# Substitutions in a minibinder against an SDR family oxidoreductase

The target is a bacterial SDR family NAD(P)-dependent oxidoreductase.

Target sequence: MINVDLNGAVLTNKYVVAQMEKQGTPASVINTSSILGVVGAANSQAYSAAKAGVANFTRSQGVTYAKTKIRFNAIAPDYVNTALSKTLPESVTSTMVERMPIGRLLEPEEIANVALFLASDLSTALTGAVINADGGYTAQ

Starting minibinder sequence: SEAEVSENTLTIALPNGELAVVIGPPVRPDGKPPKPPKIVKPLKAPPDAPMTEADKDRVRRLVAKQVEENRDKQLAAALAQ

A model of the two together, with the target as the first chain:
Amino acid sequence: MINVDLNGAVLTNKYVVAQMEKQGTPASVINTSSILGVVGAANSQAYSAAKAGVANFTRSQGVTYAKTKIRFNAIAPDYVNTALSKTLPESVTSTMVERMPIGRLLEPEEIANVALFLASDLSTALTGAVINADGGYTAQ
Amino acid sequence: SEAEVSENTLTIALPNGELAVVIGPPVRPDGKPPKPPKIVKPLKAPPDAPMTEADKDRVRRLVAKQVEENRDKQLAAALAQ
């Protein structure tokens, strides 16, 4: 669990940084954390540790490369509506949304819009940020 | 714009020189470490223009597809527990 998630993010960021520094052009790196990288949940210790590691690694990258044209941010989503979730009984999906203040699954496009914002010149002040795209879950 | 998709990443070469990377699911089904991402090669000449609306739509579609696939895999893994 931790080896796959955290090492994957570290290795990916190493390769992307090397390429972007060579190019000298502006760049935006977006890592995927989770609400469980921000808060804990029962029986998710390894996953939560890995996602917290991704979040804090992103903070460190943002600070480390702050004087470069490379920004590093993370998105921490909650449950997103997927092909699989659309096949699930209402009893399962209702438990997924029970603790989400927004009261519904998020849409992939909603997360994509956050990523687009982070990739654009509208977000040049953001580096080392962990953006909770979670329908208010971690704000309660 | 050029884009590369791997199991754990999406990288996009944009006209303004920006690359966006989204790190994918936390666990491979077989427990193996993630494969290294395919790095998007830079455009031969840096573009002068900002993202067009077509560029933005492409980014939205590519990222939404990756998000859905990655979150779907995470949901499947959670349900199997």
């Amino acid at each position: 669990m931790i080896n796959v998630d955290l090492n994957g993010a570290v290795l990916t960021n190493k390769y992307v940084v090397a390429q972007m520094e060579k190019q000298g052009t502006p760049a935006s790196v977006i890592n995927t954390s989770s609400i469980l990288g921000v808060v804990g949940a029962a029986n998710s210790q390894a996953y939560s540790a890995a996602k917290a590691g991704v979040a804090n690694f992103t903070r460190s990258q943002g600070v480390t490369y702050a004087k470069t044209k490379i920004r590093f941010n993370a998105i921490a989503p909650d449950y997103v509506n997927t092909a699989l979730s659309k096949t699930l009984p209402e009893s399962v999906t209702s438990t997924m949304v029970e603790r989400m203040p927004i009261g519904r699954l998020l849409e992939p496009e909603e997360i994509a819009n956050v990523a687009l914002f982070l990739a654009s010149d509208l977000s040049t002040a953001l580096t080392g940020a962990v953006i909770n795209a979670d329908g208010g879950y971690t704000a309660q | 714009s050029e884009a590369e998709v791997s199991e754990n990443t999406l990288t996009i070469a944009l006209p303004n020189g920006e690359l966006a990377v989204v790190i994918g699911p936390p666990v491979r089904p077989d427990g193996k470490p993630p494969k290294p991402p395919k790095i998007v090669k830079p455009l031969k000449a840096p573009p002068d223009a900002p993202m067009t609306e077509a560029d933005k739509d492409r980014v939205r579609r590519l990222v939404a597809k990756q998000v859905e696939e990655n979150r779907d895999k995470q949901l499947a893994a959670a349900l199997a527990q």

All structures and binding effects here are computed predictions, not measurements.

## Design 1: V63I

The starting sequence is the first template, meaning the best design so far. Its helix residue V63 rests against target A112 and A115. The predicted consequence of V63I is preserved binding, and the template stays as it is.

I63 touches the same alanines, suggesting room for a slightly larger hydrophobic side chain. Elsewhere, backbone hydrogen bonds to the target strand rearrange, and binder M51 and K56 lose target L116.

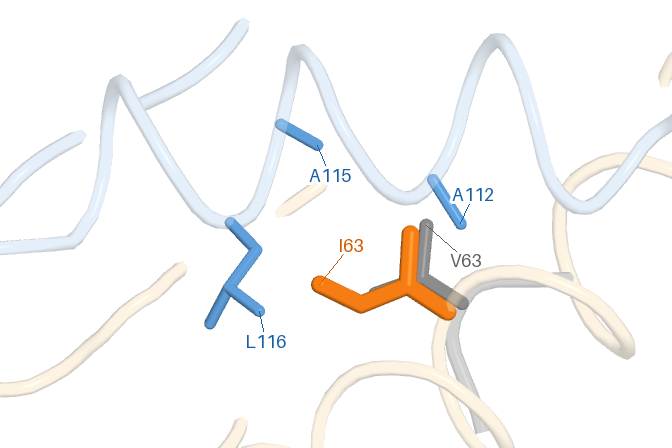
V63I, with the old side chain gray, the new one orange, and target A112, A115 and L116 blue. Here and below, any dashes link polar atoms that lie close in one sampled model; the text follows the consensus of the predictions, so the two can differ.

## Design 2: K32I

Binder loop residue K32 has no persistent target contact. Predicted affinity with K32I declines from the template. I32 finds no steady partner either, so contacts do not explain the loss.

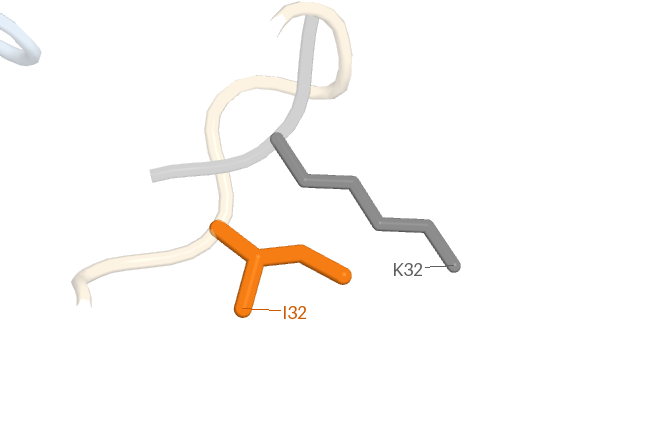
K32I, with no target residue near enough to draw.

## Design 3: L79A

L79, near the end of the binder helix, lies against target L88. Carrying L79A, the binder is impaired in predicted binding. The model cannot place it reliably; alanine is plausibly too short to maintain the hydrophobic contact.

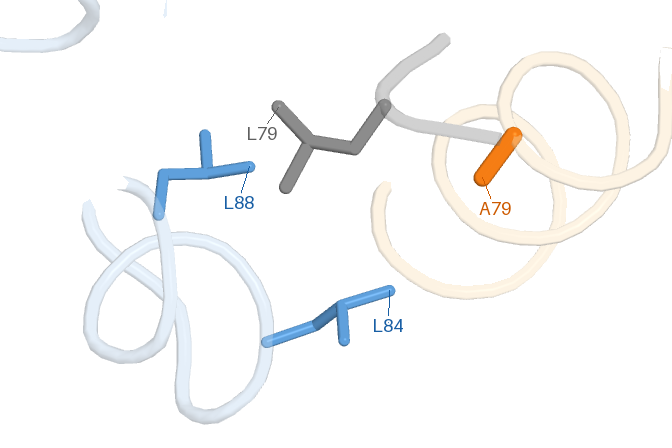
L79A with target L84 and L88.

## Design 4: A64H

Binder helix residue A64 sits against target P108 and E109. With A64H, the binder ends up binding far worse in the prediction. Its placement is uncertain, but an imidazole ring probably crowds a close approach between helices.

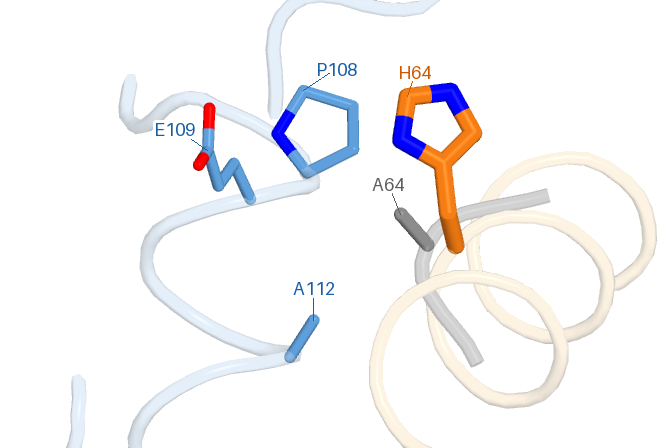
A64H with target P108, E109 and A112.

## Design 5: M51R

M51, in a binder loop, contacts target L116 and S120. By the model's reckoning, the M51R variant is a weaker binder than the template. No dependable arrangement emerges. A charged guanidinium may suit the leucine surface less well than methionine does.

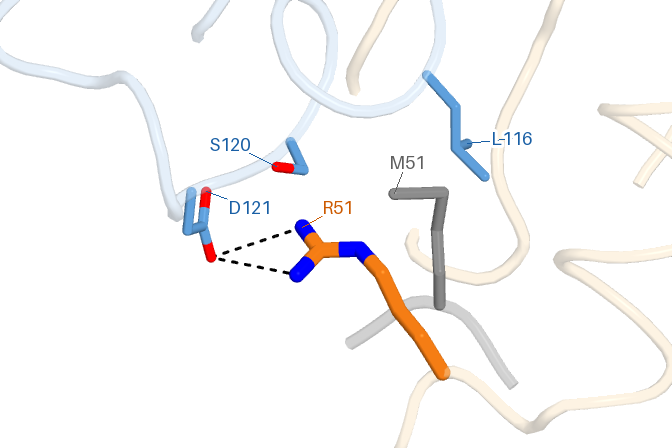
M51R with target L116, S120 and D121.

## Design 6: V59E

Binder helix residue V59 also leans on target L116. The computed consequence of V59E is weakened binding. The new contacts are unresolved, though burying a carboxylate against leucine is likely to be costly.

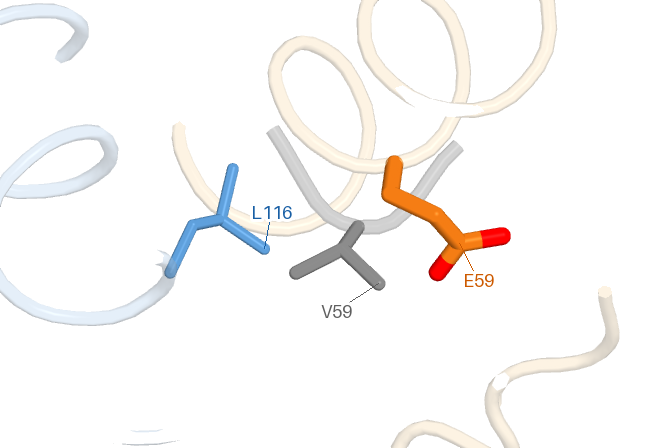
V59E with target L116.

## Design 7: L79E

Glutamate replaces binder L79, the partner of target L88. Predicted affinity falls steeply from the template, and the binder's position is uncertain. Alanine and glutamate both give up leucine's hydrophobic bulk, and the added charge may explain the larger loss here.

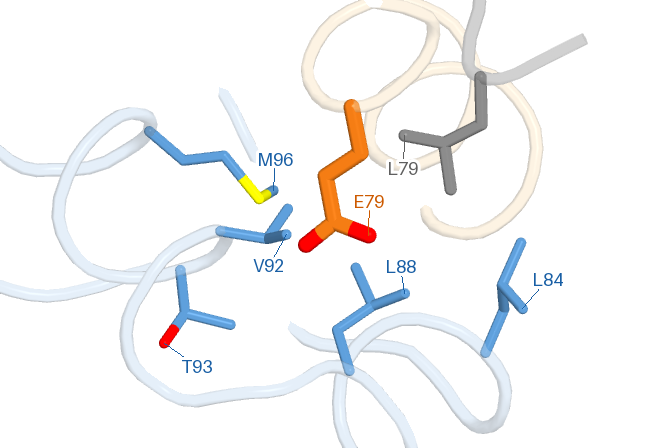
L79E overlaid on the template's pose, with target L84, L88, V92, T93 and M96.

## Design 8: L75A

Binder helix residue L75 nestles among target L84, S85 and M96. Carrying L75A, the binder is severely impaired in modelled binding. It has no reliable placement; shortening the leucine probably leaves a largely hydrophobic patch unfilled.

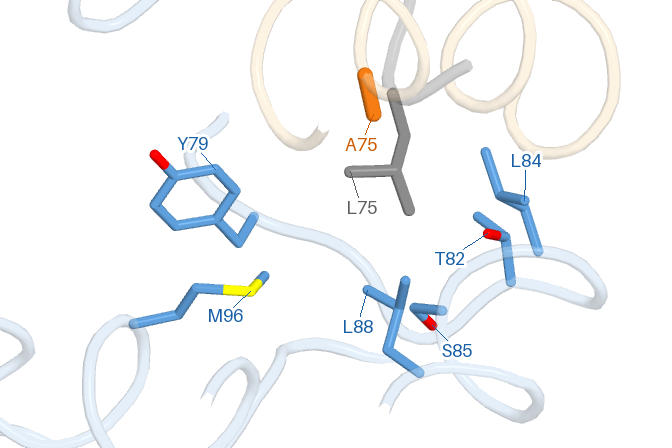
L75A with target Y79, T82, L84, S85, L88 and M96.

## Design 9: P34E

Binder loop residue P34 lies over target G8. As for P34E, the binder is predicted to bind worse.

E34 keeps no steady contact, and the binder shifts, bringing its R71 near the like charge of target K51. Proline's rigid ring may fit the surface left open by glycine better than a flexible, charged chain.

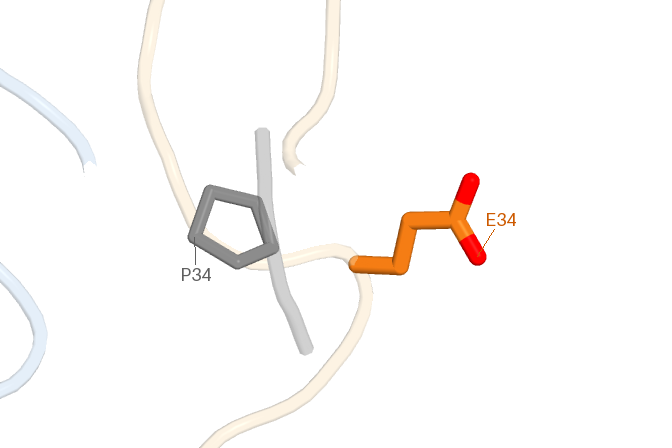
P34E, with the template overlaid on the new pose and no target residue in drawing range.

## Design 10: V59L

Leucine replaces binder V59 beside target L116. By the model's reckoning, V59L gives a weaker binder than the template.

L59 retains that contact, but the binder moves, its M51 losing target L116 and its I39 losing target Q19. Together with V59E, this suggests that position 59 prefers a side chain both compact and nonpolar.

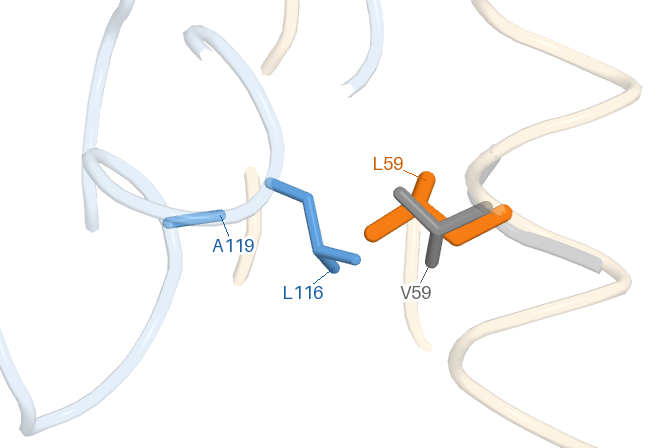
V59L with target L116 and A119.

## Design 11: A3D

A3, in the binder's first strand, has no lasting target contact. The predicted consequence of A3D is strengthened binding, and this design becomes the template.

D3 also lacks a steady partner. However, binder N16 gains hydrogen bonds to target D121 and the A119 backbone, and binder L79 reaches target L84. The benefit appears indirect.

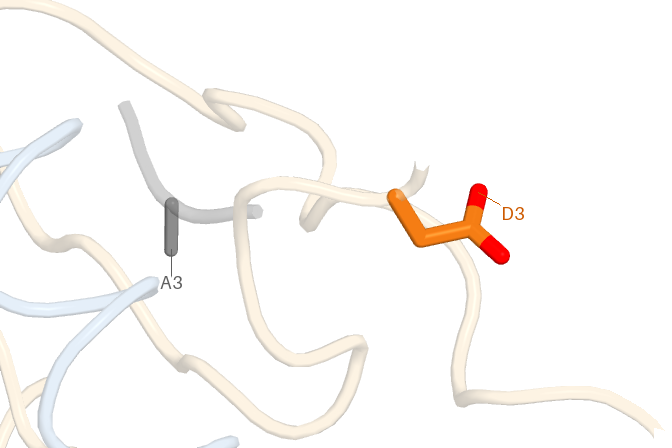
A3D, with the earlier binder overlaid on the new pose and no target residue close enough to show.

## Design 12: I23N

In the new template, I23 of the binder's third strand only grazes target T32. Computed affinity with I23N declines sharply.

N23 brushes target G8, A9, T12 and T32 in a shifted pose. Binder N16 loses its new hydrogen bonds, and binder E18 loses its backbone bond to target P26. A polar amide may be poorly satisfied here, and asparagine favors strands less than isoleucine does.

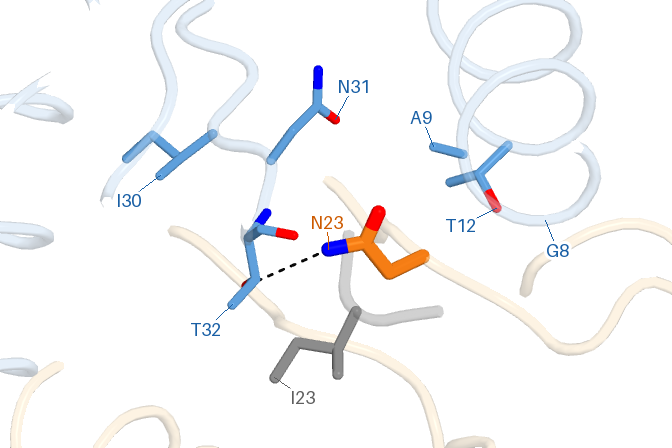
I23N with target G8, A9, T12, I30, N31 and T32.

## Design 13: N16H

Binder loop residue N16 hydrogen-bonds to target D121 and the A119 backbone. Carrying N16H, the binder is essentially unchanged in predicted binding, so the template keeps asparagine.

H16 only skims target P26 and D121, while binder V22 gains target A9. The asparagine's hydrogen bonds seem dispensable, or their loss is offset.

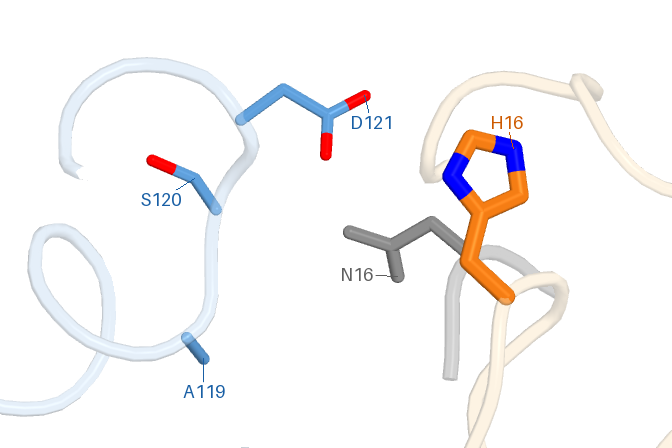
N16H with target A119, S120 and D121.

## Design 14: Q81M

The binder's C-terminal Q81 has no consistent target partner. With Q81M, the modelled binder ends up binding worse. M81 lightly touches target N43, and binder L79 loses target L84, but other contacts form, leaving the cause unclear.

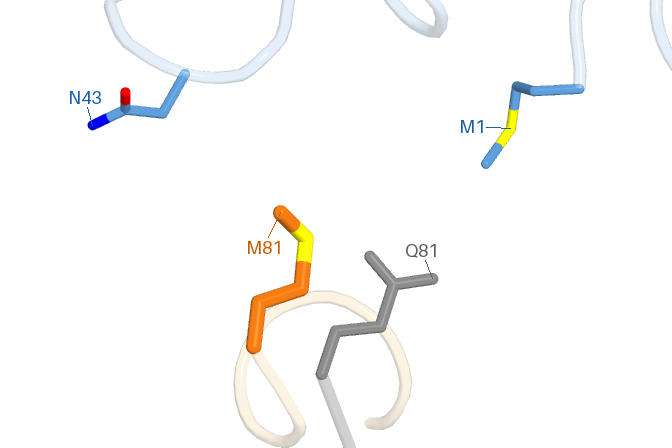
Q81M with target M1 and N43.

## Design 15: L19P

L19, in the binder's third strand, contacts target S28, I30 and A119. By the model's reckoning, L19P gives a far weaker binder than the template. No trustworthy pose results. Proline lacks a backbone NH and distorts strands, so it probably disrupts pairing with the target strand as well as removing leucine's contacts.

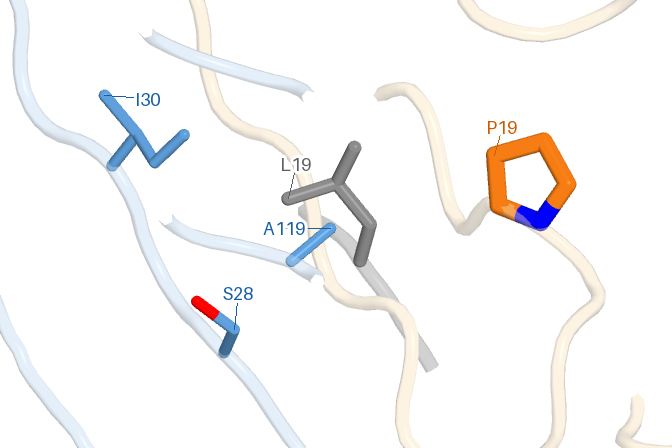
L19P overlaid on the template's pose, with target S28, I30 and A119.

## Design 16: R28N

Binder loop residue R28 makes no sustained target contact. The predicted consequence of R28N is greatly strengthened binding, and it joins A3D in the template.

N28 merely grazes target V4, but the binder repositions. Its E18 now rests on target P26 and its L19 on target M20 and T25, while its N16 gives up the hydrogen bonds to target A119 and D121. Better seating of the third strand may account for the gain; the contact at position 28 alone does not explain it.

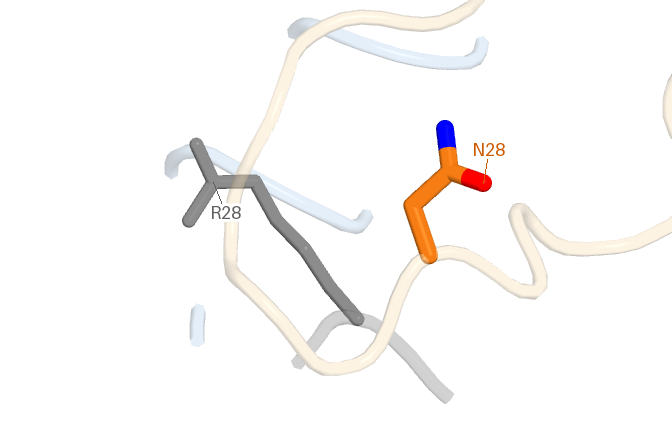
R28N, with the earlier binder overlaid on the new pose and no target residue near enough to draw.

## Design 17: E68G

Binder helix residue E68 lies against target T82 and P108 and hydrogen-bonds to the A83 backbone. Predicted affinity with E68G drops far below the template.

G68 retains only faint contact with T82 and P108. Losing the side chain and its hydrogen bond is the likely cause, and glycine may also loosen the helix.

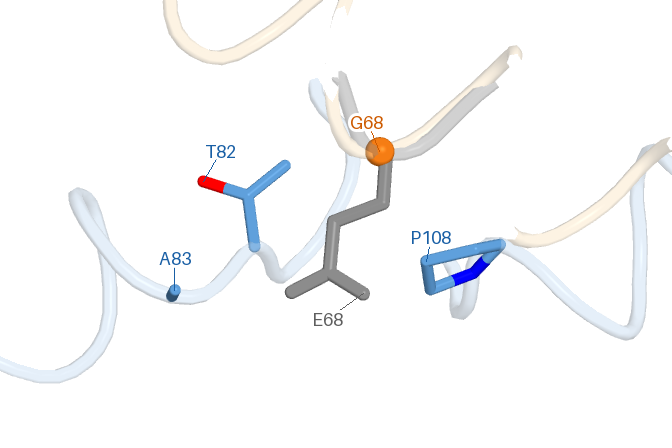
E68G with target T82, A83 and P108.

## Design 18: V63Q

Glutamine replaces binder V63, which faces target A112 and A115. Carrying V63Q, the binder is heavily impaired in computed binding and cannot be positioned with confidence. Since isoleucine is tolerated on the starting template, polarity or greater length is the likely problem at this small nonpolar patch.

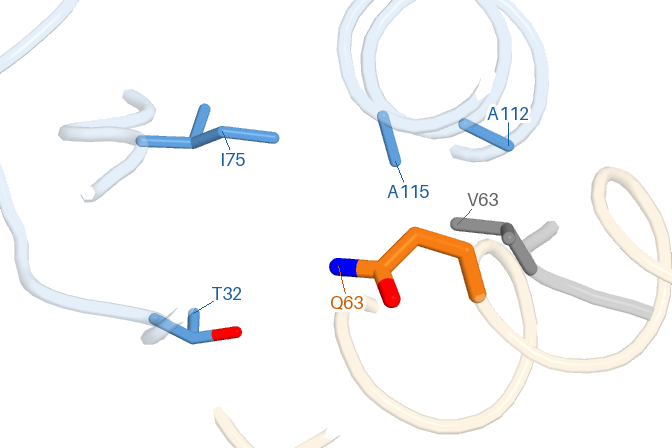
V63Q with target T32, I75, A112 and A115.

## Design 19: P36V

Binder loop residue P36 rests on target Y15. As for P36V, the binder is expected to bind worse. V36 still touches Y15, so the contacts offer no explanation; proline may shape the loop or meet the aromatic ring better.

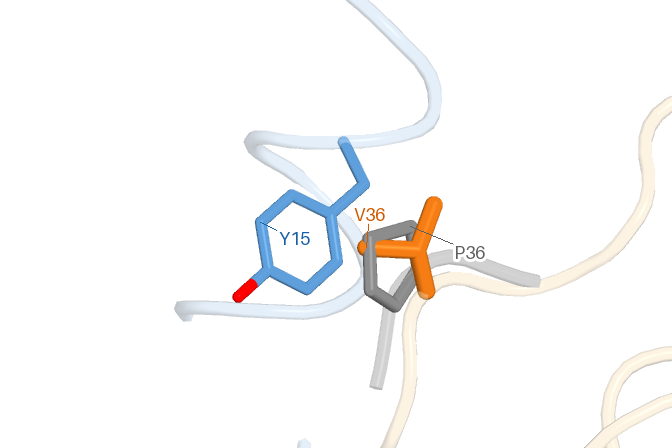
P36V with target Y15.

## Final design: A3D with R28N

The best design is design 16, carrying A3D and R28N. It is predicted to bind far better than the start, with a confidently modelled interface.

Final sequence: SEDEVSENTLTIALPNGELAVVIGPPVNPDGKPPKPPKIVKPLKAPPDAPMTEADKDRVRRLVAKQVEENRDKQLAAALAQ

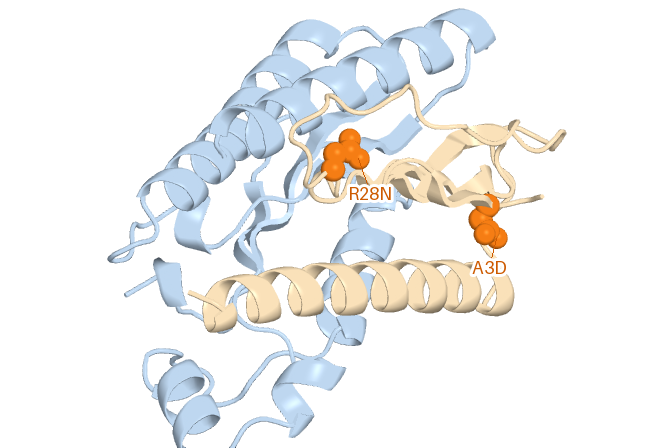
The final complex, with the target pale blue, the binder pale orange, and the A3D and R28N side chains as orange spheres.

The predictions favor a binder that pairs a strand with the target's strand and lays a helix across the neighboring surface. Binder L19, V21 and I23 form backbone hydrogen bonds along target P26, S28, I30 and T32. Hydrophobic, strand-forming side chains suit this stretch, whereas proline at 19 and asparagine at 23 are strongly disfavored.

Along the binder helix, size matters alongside chemistry. The model prefers compact V59 against target L116, valine or isoleucine at 63 against target A112 and A115, and small A64 against target P108 and E109. Larger leucines at 75 and 79 cover the patch around target L84 and L88. Between these groups, binder E68 hydrogen-bonds to the target A83 backbone and is worth keeping. Binder R71, D72 and Q74 add further hydrogen bonds, though their importance is untested.

In the binder loops, the predictions favor M51 beside target L116 and prolines at 34 and 36 against target G8 and Y15. They also favor D3 and N28, apparently indirectly, and retain polar K32 and Q81 over the hydrophobic replacements tried. The changes to avoid are charged or polar groups at nonpolar contacts, extra bulk at binder positions 59 and 64, and truncation of binder E68, L75 or L79.